The target is a MoaD/ThiS family protein from a Chloroflexota bacterium.

Target sequence: MQAMEATTAPTKVIYGVNELDLDLAGKSIRGIWKVLEQVLNIPRDAAVSVNGDRVQDDYVVRPGDEIEFQKQAGVKGRSA

Starting minibinder sequence: QFSAEPEFKKDKNGNYRPIMRMSKELGDFLLNAKDPERKRAIRLLAEIRDEFIREARRRLSGKDRESAIRFARNFYENWKRILQ

This is the structural model for those sequences.
Amino acid sequence: MQAMEATTAPTKVIYGVNELDLDLAGKSIRGIWKVLEQVLNIPRDAAVSVNGDRVQDDYVVRPGDEIEFQKQAGVKGRSA
Amino acid sequence: QFSAEPEFKKDKNGNYRPIMRMSKELGDFLLNAKDPERKRAIRLLAEIRDEFIREARRRLSGKDRESAIRFARNFYENWKRILQ
């Protein structure tokens, strides 16, 4: 839908090479996290950022947000 | 209206990244699907997968095509697992 009075940019979810463009505005990260992990095979210890900034899981998604999950880098030998 | 459209966007490394663009209605349906809607949701996801693969074959080649097909298959299988 392309409303003339308001431009509602879709939110997007990114993990690695995968992207889902769907409107999640109004939902908290906590409320959608488990489903997104399952759909995109995201590791349970992944970091979540919105528009490049780390957020807490009570963050409420806003129109146009870019939600990115990233594997936590660095420590060889962690098993969880 | 339930719709999902494939899109393929070139990243900064020159590779095409597969994108599943879903209408709000479809996203809400999948996020909240309950009995008895689960079988209908799974059939819809299979159609979405097949369309995505057809577009990947038409628009991409090589590794980009393989990646897009894998994405579509995983998307379908993962959602089916959630809905069952």
């Amino acid at each position: 839908m392309q409303a003339m009075e308001a431009t509602t940019a879709p939110t997007k979810v990114i993990y690695g090479v995968n992207e889902l463009d769907l409107d999640l505005a109004g939902k908290s990260i906590r409320g959608i996290w488990k489903v997104l992990e399952q759909v995109l095979n995201i590791p349970r210890d992944a970091a979540v950022s919105v528009n490049g900034d780390r957020v807490q899981d009570d963050y409420v998604v806003r129109p146009g947000d870019e939600i990115e999950f990233q594997k936590q880098a660095g420590v060889k030998g962690r098993s969880a | 209206q339930f719709s999902a459209e494939p899109e393929f966007k070139k990243d900064k490394n020159g590779n095409y990244r597969p994108i599943m663009r879903m209408s709000k209605e479809l996203g809400d349906f999948l996020l909240n699907a309950k009995d008895p809607e689960r079988k209908r949701a799974i059939r819809l996801l299979a159609e979405i997968r097949d369309e995505f693969i057809r577009e990947a074959r038409r628009r991409l080649s090589g590794k980009d095509r393989e990646s897009a097909i894998r994405f579509a298959r995983n998307f379908y299988e993962n959602w089916k697992r959630i809905l069952q």

All structures and binding outcomes below are computational predictions, and none has been measured.

## Round 1

The binder edits K9->Q + L31->E + S67->A + R81->M were predicted to be very damaging, so the starting design remained the reference, the best design so far. Binder L31 had rested against target K27 and V35, while K9 lay near the like-charged target K12, S67 grazed target V17 and R81 had no steady partner. The variant could not be placed reliably. A charge beside the nonpolar V35 was a plausible cause, but no edit was isolated.

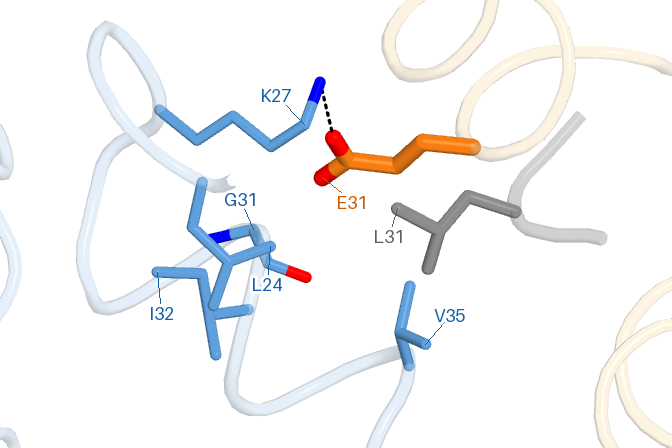
Binder L31->E near target K27, I32 and V35, with the old side chain gray, the new one orange and target residues blue. Only one of the repeated predictions is pictured each time, with dashes for its possible hydrogen bonds; the text follows the consensus of the predictions, so the two can differ.

## Round 2

K24->R + G27->L + D28->K + F71->M was predicted to weaken binding and was dropped. The binder adopted a different pose. Its residue 24 moved from target D23 to N18 and L20, and its new L27 met target V39. Reversing the charge at binder 28 removed a salt bridge to target K27, while binder 71 traded packing on target N18 for a glancing contact with Q38. With the whole interface rearranged, blame could not be assigned.

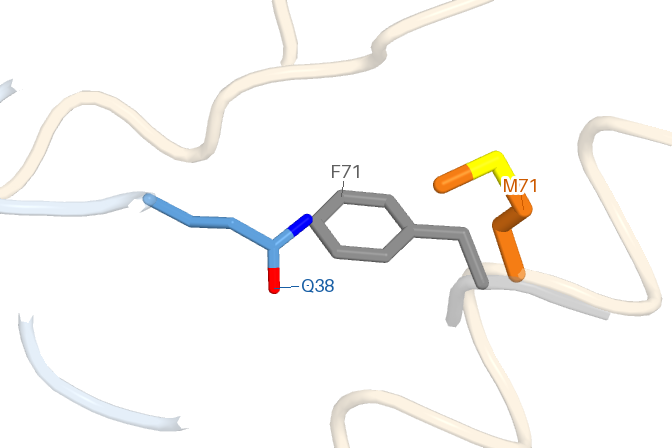
Binder F71->M near target Q38, with the old binder laid onto the new pose.

## Round 3

R81->H was predicted to be harmless but brought no gain, leaving the reference unchanged. Neither side chain at this site in the binder's third helix made lasting contact with the target, which probably explained the tolerance.

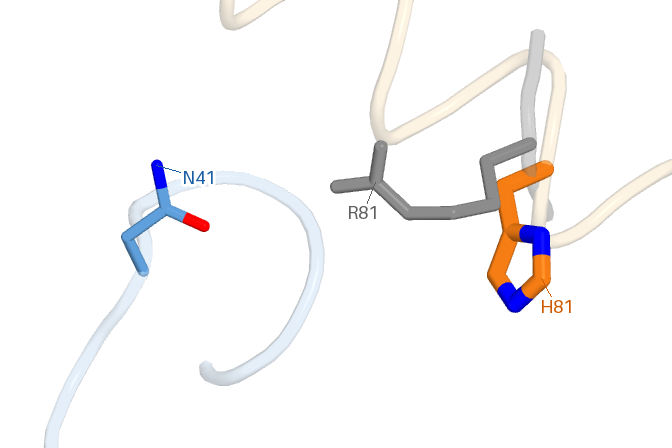
Binder R81->H near target N41.

## Round 4

The prediction for R17->L was a sharp weakening of binding, and the edit was discarded. On the binder's second strand, R17 had packed against target V17 and E19 and formed a salt bridge with E19. Leucine offered a nonpolar surface but no charge, and no credible complex emerged. The ion pair probably helped anchor this strand.

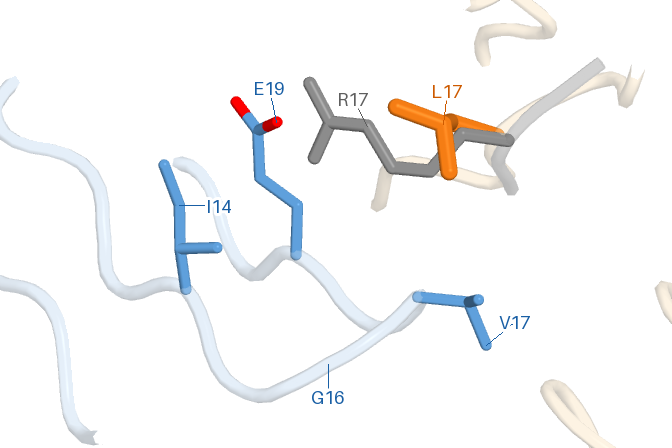
Binder R17->L near target I14, V17 and E19, with the variant laid onto the earlier pose.

## Round 5

Q1->G + G27->W + R38->P + N74->E was predicted to be highly advantageous, and all four edits entered the new reference. In the binder's first helix, G27 had only brushed target L22, whereas W27 spread across target L20, L22, V35 and L36. Binder positions 1 and 38 stayed clear of the target, and E74 just reached target N41.

Elsewhere, binder R21 gained a salt bridge to target D21, while binder M22 and L31 lost their packing on target L22 and K27, respectively. Covering a hydrophobic patch with a large ring was the likeliest source of the gain, although tryptophan was never tested alone.

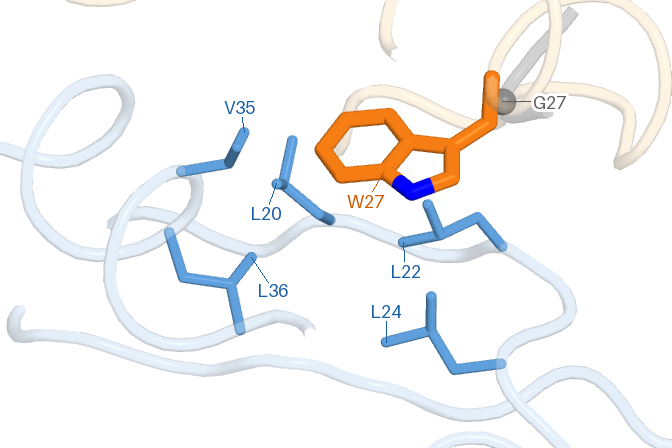
Binder G27->W among target L20, L22, V35 and L36.

## Round 6

I82->M was predicted to be tolerated, with no real advantage, and was not kept. Near the end of the binder's third helix, isoleucine had leaned on target Q38. The longer methionine also reached V39, but an extra contact at this margin apparently added little.

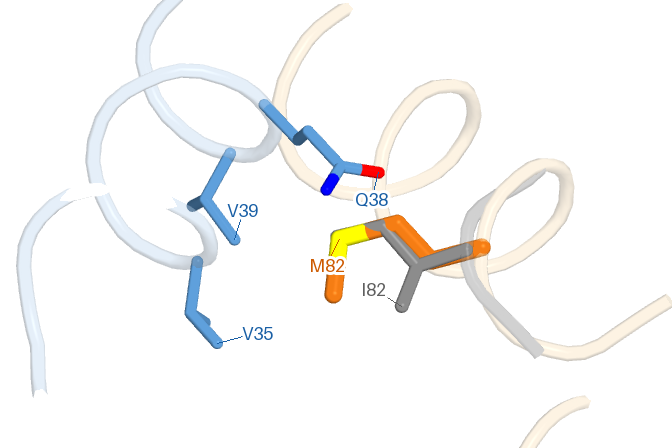
Binder I82->M beside target Q38 and V39.

## Round 7

F75->M was predicted to be severely harmful, and the reference stood. From the binder's third helix, F75 had packed on both L20 in a target strand and V39 in a target helix. With methionine, no dependable pose was found. Hydrophobicity alone seemed insufficient here, perhaps because a flexible chain could not fill the space as a rigid ring did.

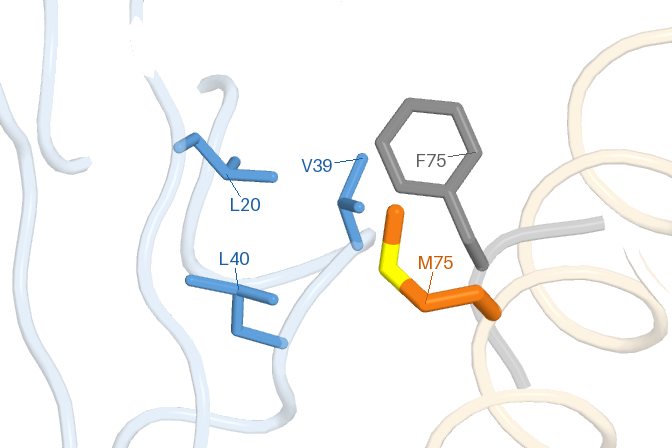
Binder F75->M near target L20, V39 and L40.

## Round 8

R17->Y was rejected after it was predicted to weaken binding greatly. The binder's arginine had retained its packing and salt bridge with target E19, but the tyrosine variant had no convincing position on the target. Tyrosine is large and can donate a hydrogen bond, yet like leucine it is uncharged. Together, the two substitutions pointed to a need for positive charge.

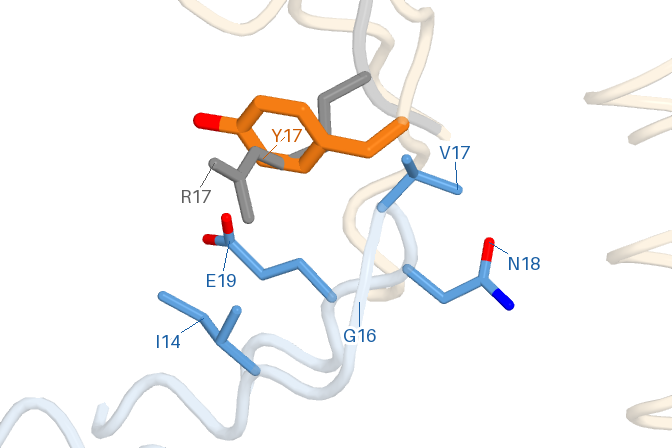
Binder R17->Y near target V17, N18 and E19, with the variant laid onto the earlier pose.

## Round 9

The combination I19->V + R21->M + F71->W + F75->L was predicted to be very harmful and was set aside. Binder I19 had packed on target E19 and D21, and binder R21 had paired with D21. Binder F71 had lain against target N18, and F75 against target L20 and V39. The new complex was too uncertain to interpret. Losing the ring at 75 echoed round 7, but removing a charge or enlarging residue 71 could also have contributed.

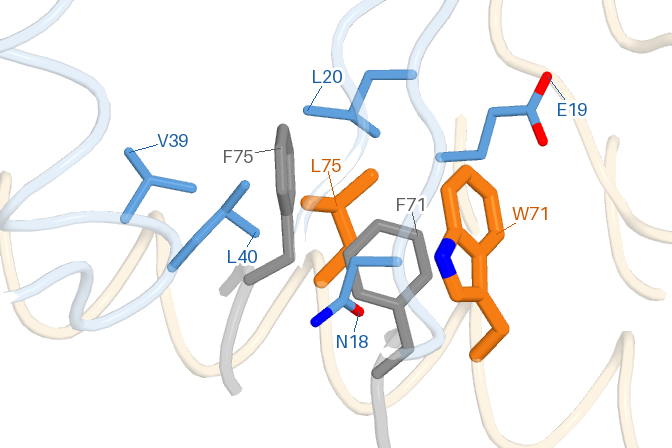
Binder F71->W + F75->L near target N18, L20, V39 and L40.

## Round 10

N78->Q was predicted to be strongly damaging and was not adopted. Binder N78 had packed on target Q38 and V39, at the end of a helix, and hydrogen-bonded to their backbone and to target N41. Glutamine carries the same amide one carbon farther out, yet the variant had no reliable pose. These bonds apparently required a precise reach.

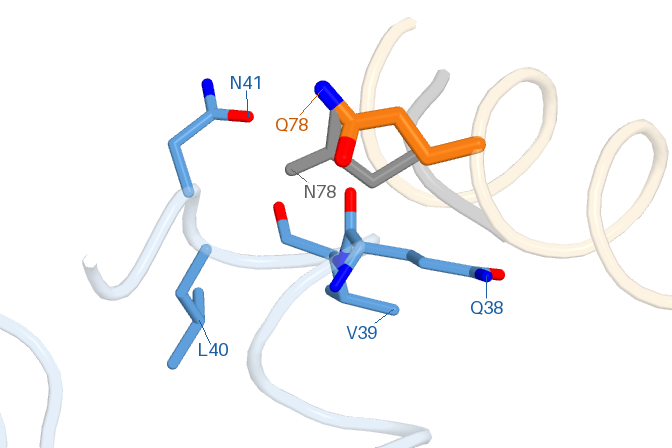
Binder N78->Q near target Q38, V39 and N41.

## Round 11

For N78->D, the model predicted much weaker binding, so the binder kept its asparagine. Aspartate matches its size but ordinarily cannot donate hydrogen bonds, and no trustworthy pose resulted. The end of the target helix at Q38 and V39 presents backbone carbonyls, which would suit a donor and disfavor a negative charge. Both length and amide chemistry therefore seemed to matter.

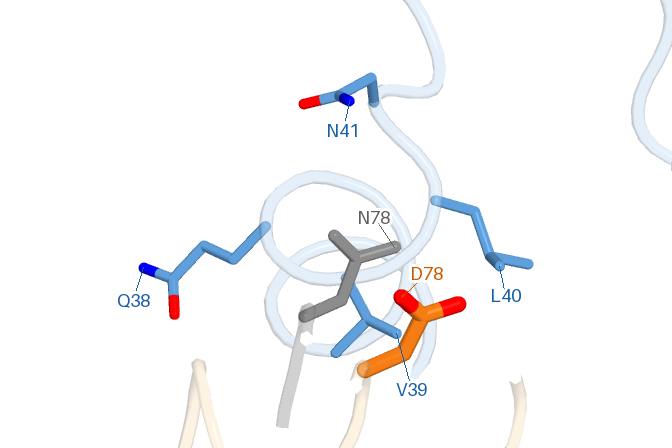
Binder N78->D near target Q38, V39 and N41.

## Round 12

K9->E + R21->K + W27->F + I82->V was predicted to weaken binding substantially and was not carried forward. Binder F27 touched target L22 and L24 but lost the tryptophan's contacts with L20, V35 and L36. Binder K21 still packed on target D21, though without the salt bridge, and binder E9 lay near the like-charged target E19. Binder V82 kept the contact with target Q38, while binder N78 lost its hydrogen bond to target N41. Reduced hydrophobic coverage and poorer charge pairing could both have mattered.

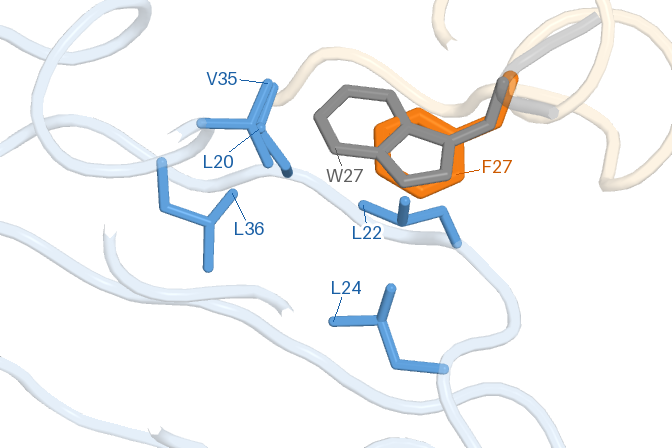
Binder W27->F among target L20, L22, L24, V35 and L36.

## Round 13

P18->N was predicted to be helpful and became part of the reference. In the binder's second strand, P18 had made a backbone hydrogen bond with target E19. Asparagine kept it, added a backbone bond with target V17 and hydrogen-bonded to the target's own N18. Proline lacks a backbone NH, so replacing it probably allowed the two strands to pair further. Binder R17 also gained packing on target I14, and binder E74 a hydrogen bond to target N41.

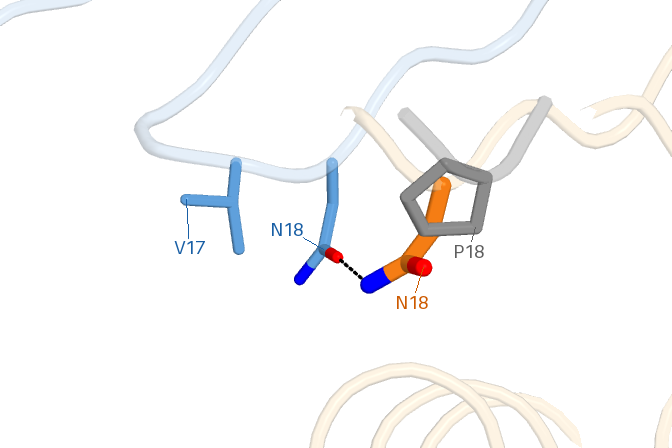
Binder P18->N beside target V17 and N18.

## Round 14

K9->V + L31->G + N78->R + I82->A was predicted to be harmful, and the reference was retained. Binder R78 packed on target Q38, V39 and N41 but made none of asparagine's hydrogen bonds, and binder E74 lost its bond to N41. Binder G31 gave up the contact with target V35, A82 still touched target Q38, and position 9 remained unengaged. The lost bonds at 78 fitted rounds 10 and 11, although the missing leucine may have shared the cost.

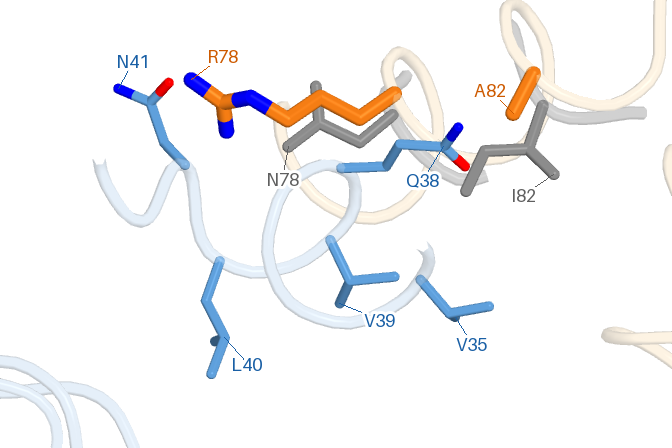
Binder N78->R + I82->A near target V35, Q38, V39 and N41.

## Round 15

A large loss of binding was predicted for M20->K, which was discarded. Binder M20 had formed backbone hydrogen bonds with target E19 and D21 while its side chain lay against target L20. The lysine variant could not be positioned with confidence. Since lysine can make the same backbone bonds, the likely problem was a charge placed in a nonpolar environment.

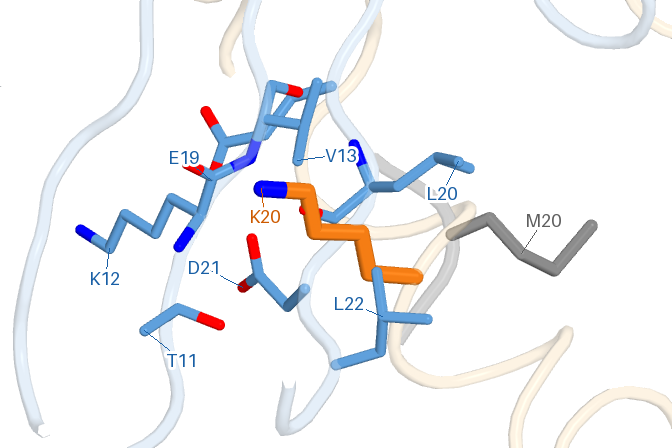
Binder M20->K near target E19, L20, D21 and L22, with the variant laid onto the earlier pose.

## Round 16

E74->N was predicted to be tolerated without improving binding, so glutamate stayed. Restoring the binder's original asparagine reduced the hydrogen bond with target N41 to a faint contact. That bond thus seemed dispensable, which also suggested that position 74 had contributed little in round 5.

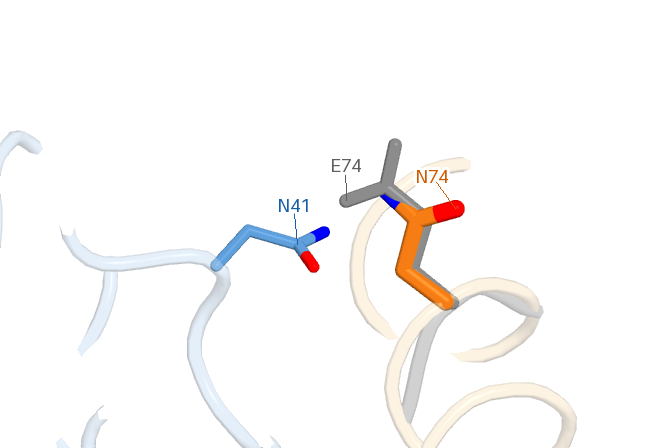
Binder E74->N beside target N41.

## What the predictions favor

The best design came from round 13 and carried Q1->G + P18->N + G27->W + R38->P + N74->E. It was predicted to bind far more strongly than the starting design.

Final sequence: GFSAEPEFKKDKNGNYRNIMRMSKELWDFLLNAKDPEPKRAIRLLAEIRDEFIREARRRLSGKDRESAIRFAREFYENWKRILQ

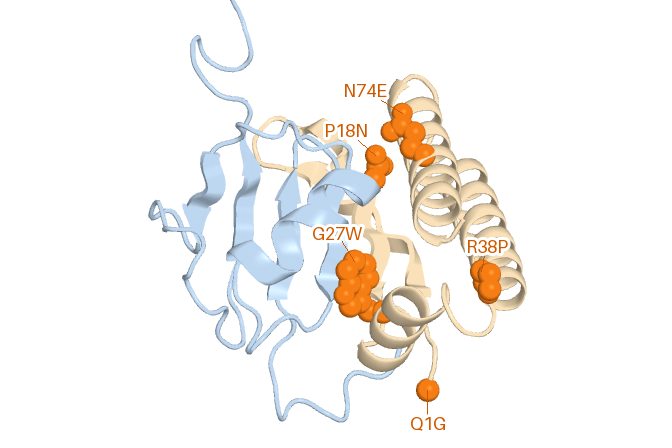
The final complex, with the target pale blue, the binder pale orange and side chains that differ from the start as orange spheres.

The predictions favored a binder strand paired with target V17, E19 and D21 through binder positions 18, 20 and 22. Along it, they preferred arginine at 17 opposite target E19, asparagine over proline at 18, and nonpolar methionine at 20. Arginine at 21 complemented target D21, though it was changed only alongside other edits.

The target's hydrophobic patch of L20, L22, V35, L36 and V39 was best covered by large aromatic side chains: binder F75 and, on less direct evidence, W27. Binder L31 and the untested W79 added packing. At the end of the target helix, binder 78 called for asparagine's short, hydrogen-donating amide. Binder positions 74, 81 and 82 tolerated the single substitutions tried.

The changes to avoid were removing the positive charge at binder 17, placing a charge at 20, replacing the ring at 75 with a nonaromatic chain, and altering the reach or chemistry of N78.